The binder, a nanobody, covers a surface where a helix runs alongside a short stretch of sheet and several loops. The surface mixes aromatic side chains with glycines and acidic residues. It belongs to an Activator of Hsp90 ATPase homologue 1/2-like C-terminal domain-containing protein from Alphaproteobacteria.

Target sequence: MTDAQAVESLSLELTRVFQATRENVFRAWVDKDELKHWWGPKGFNTEIDTFDATPGGAYRLCMRAPDDSEHWLHGEFKEISPHDFLSMTWIWEGGDMAGHEMLVSITFTAVGDATEIKLTHSNLPSEGAVTAHNEGWTSALECFQETITGSA

Starting nanobody: QVQLVESGGGSVQAGGSLRLSCAASGNTSKLVVVGWFRQAPGKEREGVAALYLREGSPWYADSVKGRFTVSLDNAKNTVYLQMNSLKPEDTALYYCAARTYYLWTFDFERYPYQYWGQGTQVTVSA

Here is the predicted structure of the unmutated complex.
Amino acid sequence: MTDAQAVESLSLELTRVFQATRENVFRAWVDKDELKHWWGPKGFNTEIDTFDATPGGAYRLCMRAPDDSEHWLHGEFKEISPHDFLSMTWIWEGGDMAGHEMLVSITFTAVGDATEIKLTHSNLPSEGAVTAHNEGWTSALECFQETITGSA
Amino acid sequence: QVQLVESGGGSVQAGGSLRLSCAASGNTSKLVVVGWFRQAPGKEREGVAALYLREGSPWYADSVKGRFTVSLDNAKNTVYLQMNSLKPEDTALYYCAARTYYLWTFDFERYPYQYWGQGTQVTVSA
Repeated sequence: MTDAQAVESLSLELTRVFQATRENVFRAWVDKDELKHWWGPKGFNTEIDTFDATPGGAYRLCMRAPDDSEHWLHGEFKEISPHDFLSMTWIWEGGDMAGHEMLVSITFTAVGDATEIKLTHSNLPSEGAVTAHNEGWTSALECFQETITGSA
Repeated sequence: QVQLVESGGGSVQAGGSLRLSCAASGNTSKLVVVGWFRQAPGKEREGVAALYLREGSPWYADSVKGRFTVSLDNAKNTVYLQMNSLKPEDTALYYCAARTYYLWTFDFERYPYQYWGQGTQVTVSA
């Protein structure tokens, strides 16, 4: 039904609840000094090249894997509604997805004293990409959870 | 310090089935993904299937989807590739590989896998 008419636009969606206020959760996504502490799957170290968290602002960062390989990511912030919503383009610089533009959107909703995020990663080019990004986001959000609740 | 050993390869007629095994030994608790690759003579190595070990999430290449199934036996530290409805184009040397970290991208060939098996031959006759 969708093969010949249009390129399939695959997406993933993750919902997580964090025991922190919307303001604190949101800041960890738009403040580079906070973001660098949690960004990336477990075991990665993130270095920020550019990070202008304003509408139309560019970002570029490197995630260094435990084997020292570098995974460069860049994009543009699209919409920023403080404490409520954030979206950005997402372009890997290497690998078989190099140059393929995707979109990440995050909605932040208060649930009592906690925050629920709904993360959508869209325009993924294959089911393999969906699976890999889902697993990567799961790992990264566990790092985020550890960061916003403090170190154990 | 992880070692991977494939087994279960062989010759089969088209339409047949084989089950490949990837037995892991050593410090296996830190593994997060196991992938299956294949390389036919004169062709580039390609990814076939992968299993993310935490949640058991599988991935399959389009050419094998619906025919191949990947699974884990935790008690034996073994990942299986069940190959059904085999075709002559499935003929290849099959390898398993493993990694201790997640990537956001799916790119078996761009980023080195830390551990590789020696390979097991699968030959499918017309």

All structures and binding effects described here are computed, not measured. Numbering is sequential along each chain and follows no antibody scheme. Mutations are always in the binder, whose CDR2 and CDR3 loops meet the target.

## Position 111

Y111 in CDR3 rests against the target's H71. Does Y to E at position 111 improve recognition of the target?

Prediction: No; recognition is essentially unaffected, and the starting design is kept. E111 has no steady partner on the target. Binder T105 gains a hydrogen bond to target H71, while binder D107 loses its contact with target G95. The tyrosine's packing appears dispensable.

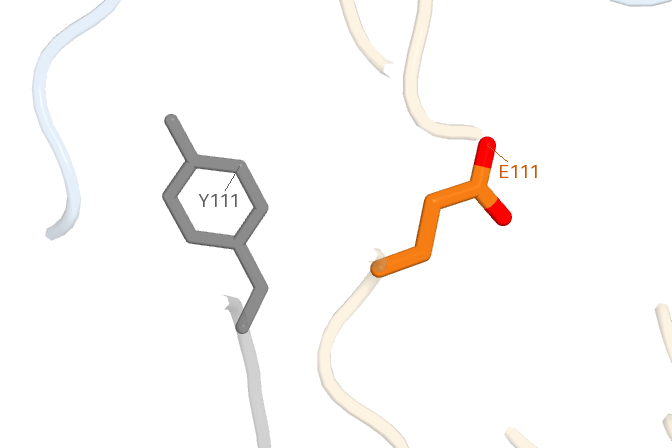
Y to E at position 111, with the old binder laid onto the new pose, the old side chain gray and the new one orange; target residues, blue in close-ups, are too distant to be drawn here. In every panel, a dashed line is a polar contact in that particular model; the text goes by what most predictions agree on, which may be fewer bonds.

## Position 104

W104 in CDR3 nestles among target residues that include M63, W90, W92, G136 and W137, and its backbone hydrogen-bonds to target H133. Does the variant with W to S at position 104 gain or lose affinity?

Prediction: It loses a great deal of affinity and is set aside. The variant cannot be placed reliably on the target. Serine is probably too small and polar to fill the hydrophobic pocket that holds the tryptophan ring.

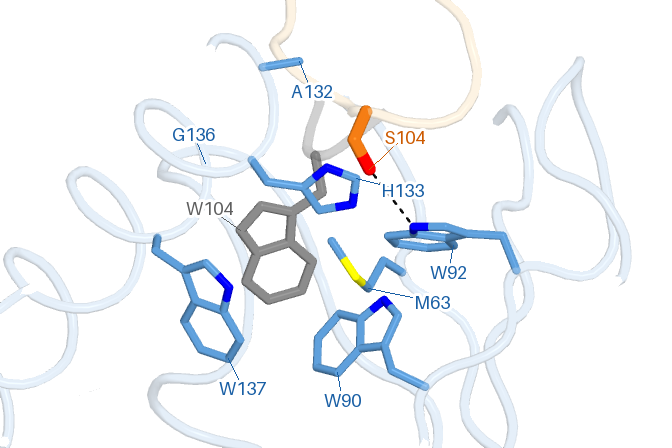
W to S at position 104, among target residues including M63, W90, W92, H133 and W137.

## Positions 52, 59 and 111

In CDR2, Y52 lies against T131 and E135 of the target helix, and W59 covers target G128. Binder Y111 touches target H71. Suppose Y to P at position 52, W to Y at position 59 and Y to F at position 111 are swapped in. Is that an upgrade for binding?

Prediction: No, a downgrade, so the starting design stays. No dependable bound arrangement emerges. Proline is the most drastic change, removing a ring and constraining the backbone, but its effect cannot be separated from the others.

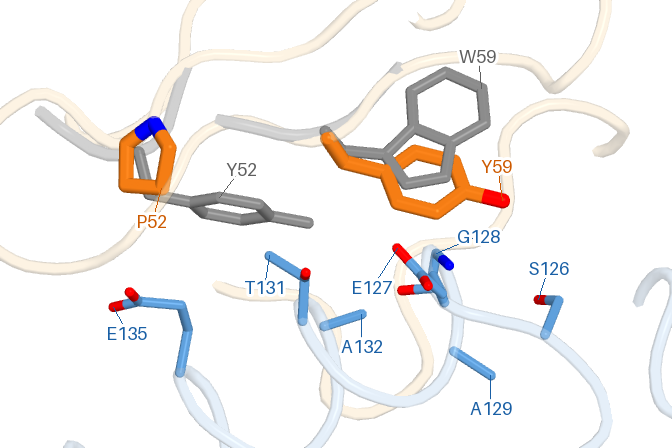
Y to P at position 52 and W to Y at position 59, laid onto the earlier design's pose near target G128, T131 and E135.

## Positions 52, 58 and 102

Binder Y52 contacts target T131 and E135, binder P58 grazes that same T131, and binder Y102 lies against target P41, E135 and S139. Do Y to L at position 52, P to S at position 58 and Y to K at position 102 improve binding?

Prediction: No, they make binding much worse and are dropped. The modelled complex is too uncertain to show new contacts. Losing two aromatic rings along the helix could be responsible, as could loosening CDR2 by removing its proline.

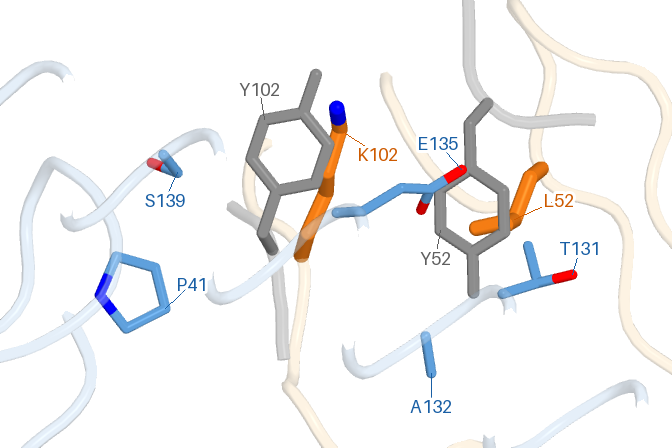
Y to L at position 52 and Y to K at position 102, near target P41, T131, E135 and S139.

## Position 55

E55 in CDR2 only brushes the target's E135. Does E to S at position 55 confer improved recognition?

Prediction: Yes, recognition improves, and this variant becomes the best design so far. S55 forms a hydrogen bond to target E135. The likely benefit is twofold: a negative charge leaves an acidic neighbourhood, and a small hydrogen-bond donor takes its place.

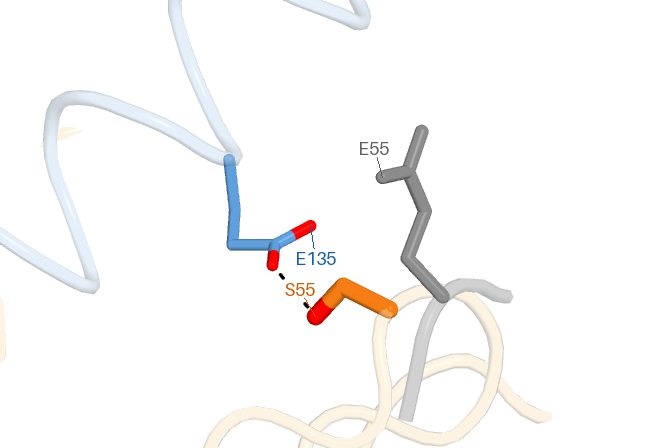
E to S at position 55, beside target E135.

## Positions 55, 103 and 111

Binder S55 now bonds to target E135. In CDR3, L103 sits against target F44 and H71, and Y111 shares that histidine. With S to W at position 55, L to E at position 103 and Y to I at position 111, is affinity gained or lost?

Prediction: Affinity falls sharply, and the mutations are discarded. Where this variant would sit is unclear. It gives up the serine hydroxyl and puts a charge where leucine meets aromatic rings, either of which could be costly.

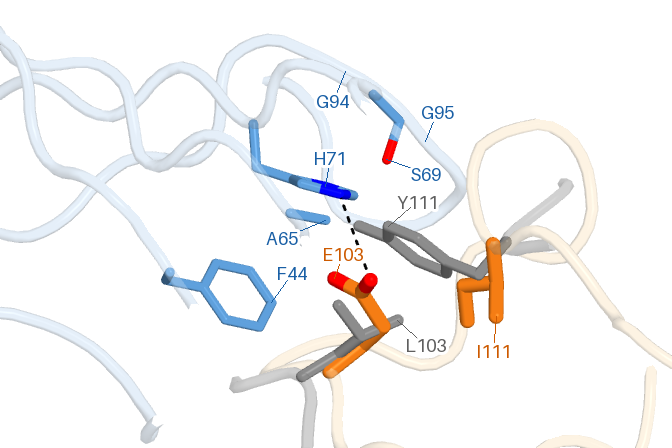
L to E at position 103 and Y to I at position 111, with target residues including F44 and H71.

## Positions 102, 106 and 107

Binder Y102 touches target P41, E135 and S139, and binder F106 touches target A132. Binder D107 presses against target D96, which carries the same charge. Would Y to P at position 102, F to G at position 106 and D to S at position 107 be an upgrade?

Prediction: No, a downgrade, and none is retained. P102 meets target P41, E135 and G136, while G106 makes only glancing contact with target D96. S107 hydrogen-bonds to that aspartate, and binder T105 gains both a backbone bond to it and contact with target H71. The loss of two aromatic side chains, or altered loop flexibility, may outweigh the added hydrogen bonds.

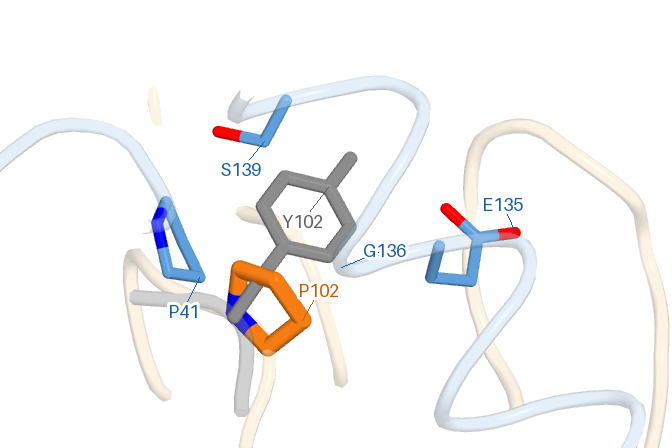
Y to P at position 102, with target P41, E135, G136 and S139.

## Positions 59, 107 and 112

The binder's W59, D107 and P112 lie against the target's G128, D96 and D67, respectively. Do W to Y at position 59, D to K at position 107 and P to T at position 112 improve binding?

Prediction: No, they make binding far worse, so the best design so far stands. Lysine near target D96 looks attractive by charge alone, but the variant has no trustworthy placement in which to check that pairing. The lysine's length or the missing proline may disturb CDR3.

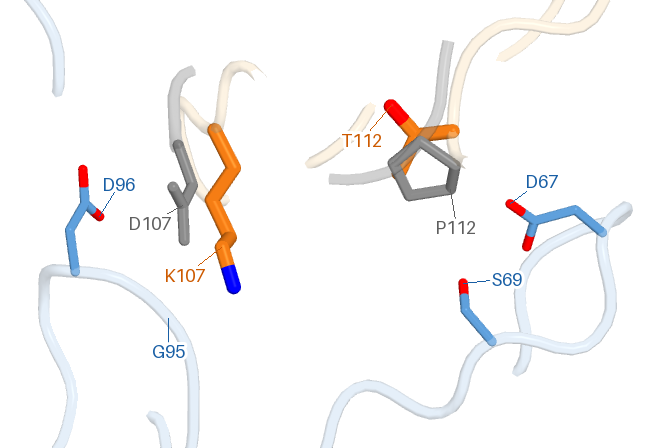
D to K at position 107 and P to T at position 112, with target D67, S69, G95 and D96.

## Positions 52, 102 and 107

Binder Y52 and Y102 both lean on target E135 and nearby helix residues, while binder D107 adjoins target D96. Do Y to Q at position 52, Y to G at position 102 and D to E at position 107 improve recognition?

Prediction: No, recognition worsens greatly, and the variant is left behind. Its contacts cannot be assigned with confidence. A plausible reading is that it sacrifices two packing rings while keeping the negative charge near target D96.

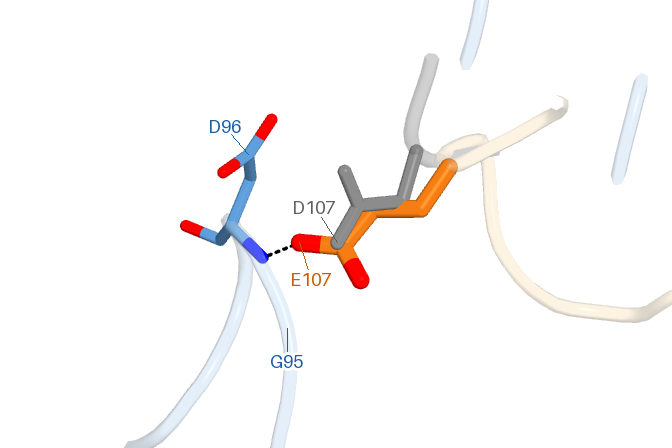
D to E at position 107, with target G95 and D96.

## Position 110

R110 in CDR3 lies on target G95 and forms a salt bridge with target D96. Does the variant with R to Y at position 110 gain or lose affinity?

Prediction: Neither; affinity is about the same, and arginine stays. Y110 lies over target G94 and G95. Ring packing on this glycine loop may make up for the salt bridge, or the bridge may contribute little.

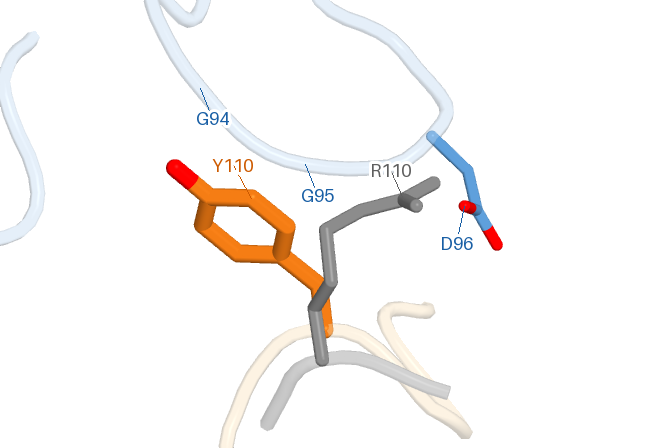
R to Y at position 110, with target G94, G95 and D96.

## Position 102

Binder Y102 spans target P41, E135 and S139. Suppose Y to I at position 102 is made alone. Is that an upgrade for binding?

Prediction: No, more of a wash, so the best design so far is unchanged. I102 keeps contact with target P41 and E135 but not S139, and binder W59 comes away from target G128. A branched hydrophobic side chain seems able to stand in for the ring.

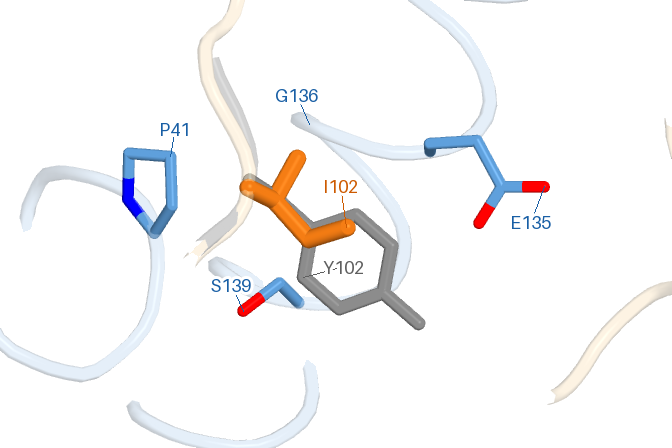
Y to I at position 102, with target P41, E135, G136 and S139.

## Position 110 again

Binder R110 still touches target G95 and pairs with target D96. Does reversing its charge, R to E at position 110, improve binding?

Prediction: No, it is roughly neutral and is not adopted. E110 makes no lasting target contact, and binder L103 loses touch with target F44. With nothing evident replacing it, the salt bridge appears to matter little.

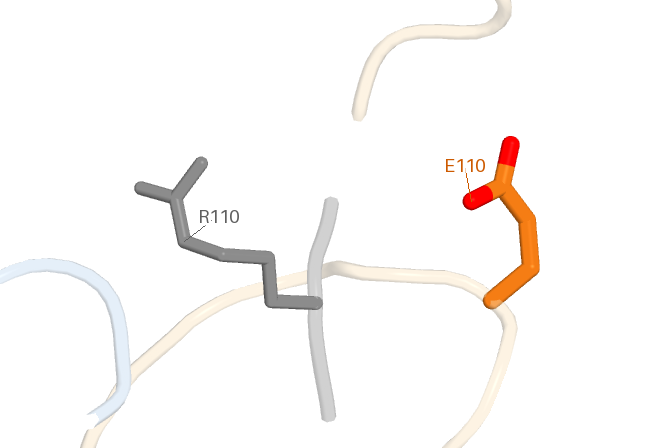
R to E at position 110, with the old binder laid onto the new pose and no target residue near enough to draw.

## Position 105

T105 in CDR3 rests on the target's W92. Does T to I at position 105 confer improved recognition?

Prediction: No; recognition hardly changes, and threonine remains. I105 reaches target H71 as well as W92, and binder F106 picks up target A129. Meanwhile, binder W59 and L103 lose their respective contacts with target G128 and F44, so gains and losses may cancel.

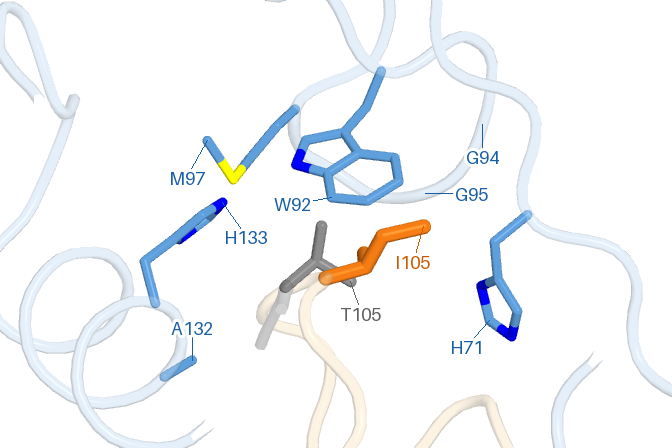
T to I at position 105, with target residues including H71, W92 and M97.

## Position 52

The ring of binder Y52 covers target T131 and E135. With Y to N at position 52, does the binder gain or lose affinity?

Prediction: It loses affinity heavily and is not kept. No convincing docked structure results. This single mutation suggests that the helix needs a broad packing surface here, which asparagine cannot supply. That also fits the losses in the combinations carrying proline, leucine or glutamine at this position.

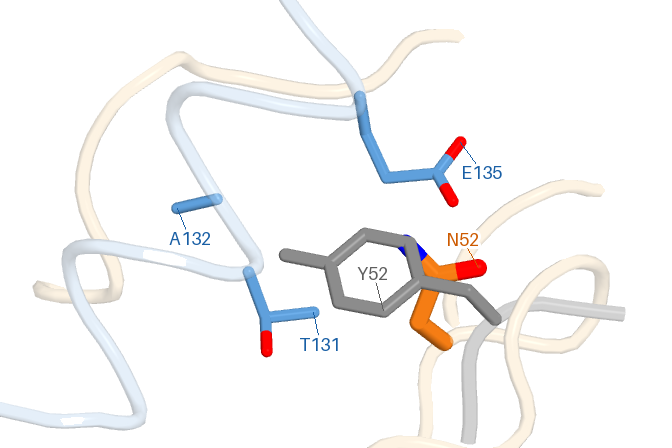
Y to N at position 52, with target T131, A132 and E135.

## Positions 52, 59 and 107

Binder Y52 meets target T131 and E135, binder W59 meets target G128, and binder D107 sits against the like-charged target D96. Would Y to F at position 52, W to Y at position 59 and D to G at position 107 be an upgrade?

Prediction: Yes, an upgrade, and all three join S55 in the best design so far. F52 keeps both helix contacts, and Y59 touches target T131 as well as G128. The backbones of binder G107 and T105 hydrogen-bond to target D96, and binder F106 settles against target G95 and D96. Binder L103 loses target F44, and binder W104 loses target G40 and A140.

Removing the repelling aspartate may let CDR3 approach the target loop while phenylalanine preserves the ring at position 52. No single mutation can be credited, however, and Y59 also occurs in two variants predicted to bind worse.

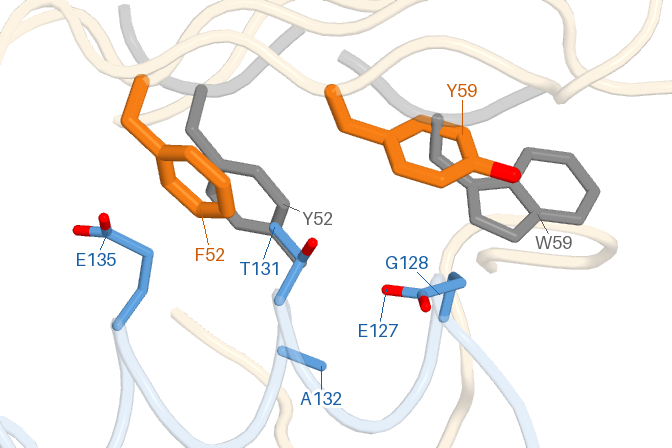
Y to F at position 52 and W to Y at position 59, with target residues including G128, T131 and E135.

## Position 102 again

In the best design so far, binder Y102 touches target P41 and S139 but no longer E135. Does Y to I at position 102 improve binding in this setting?

Prediction: Yes, and the mutation is kept. I102 lies against target P41 and E135, while binder F52 loses contact with target T131. Isoleucine may help now because it restores a contact that tyrosine still makes in the earlier design, where the same mutation is neutral. A mutation's value can depend on the surrounding sequence.

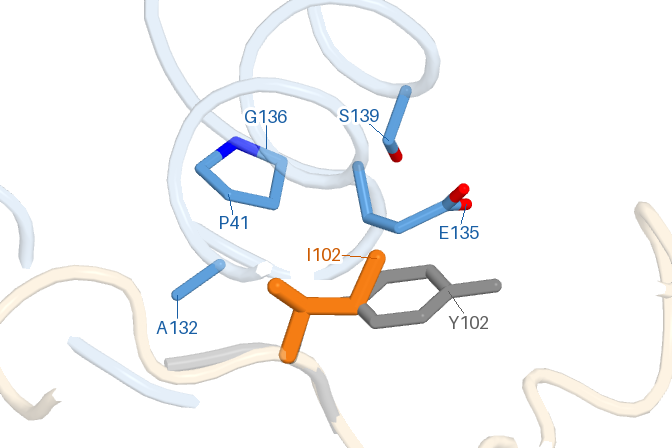
Y to I at position 102, with target P41, A132, E135, G136 and S139.

## What the target wants

The best design overall carries Y to F at position 52, E to S at position 55, W to Y at position 59, Y to I at position 102 and D to G at position 107. It is predicted to bind far better than the start, and its interface is modelled with confidence.

Final nanobody: QVQLVESGGGSVQAGGSLRLSCAASGNTSKLVVVGWFRQAPGKEREGVAALFLRSGSPYYADSVKGRFTVSLDNAKNTVYLQMNSLKPEDTALYYCAARTYILWTFGFERYPYQYWGQGTQVTVSA

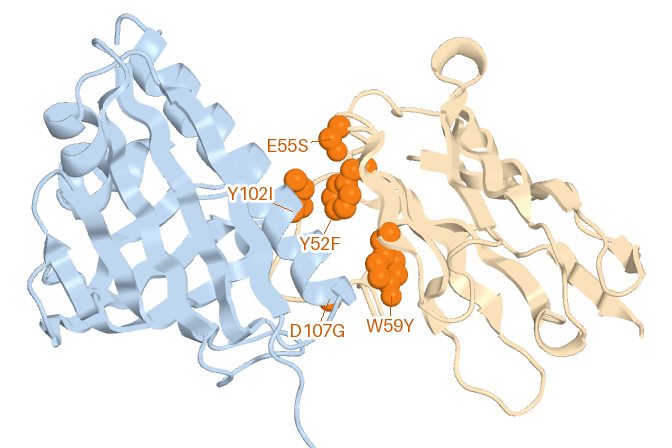
The whole final complex, with the target pale blue, the binder pale orange and the side chains that differ from the start as orange spheres.

The predictions favor two aromatic anchors on the binder: tryptophan at position 104, in the pocket lined by target M63, W90, W92 and W137, and tyrosine or phenylalanine at position 52, against the helix. Around target E135, they favor small hydrogen-bond donors, as in binder S55 and S57, together with hydrophobic packing from position 102, where isoleucine does better than tyrosine in the final setting.

Further along the helix, binder Y59 and F108 cover the area around target G128 and T131. Binder Y101 packs against target F44, A65 and P66 and bonds to D67, while binder L103 meets target H71, although none of these binder residues is varied alone. At target D96, the favored design uses backbone hydrogen bonds from binder T105 and G107. Binder positions 105, 110 and 111 tolerate the single mutations tried, without predicted gain.

The predictions argue against small polar replacements for either anchor, against an acidic side chain at binder position 55 and perhaps 107, and against stripping several aromatic contacts at once, even in exchange for new hydrogen bonds.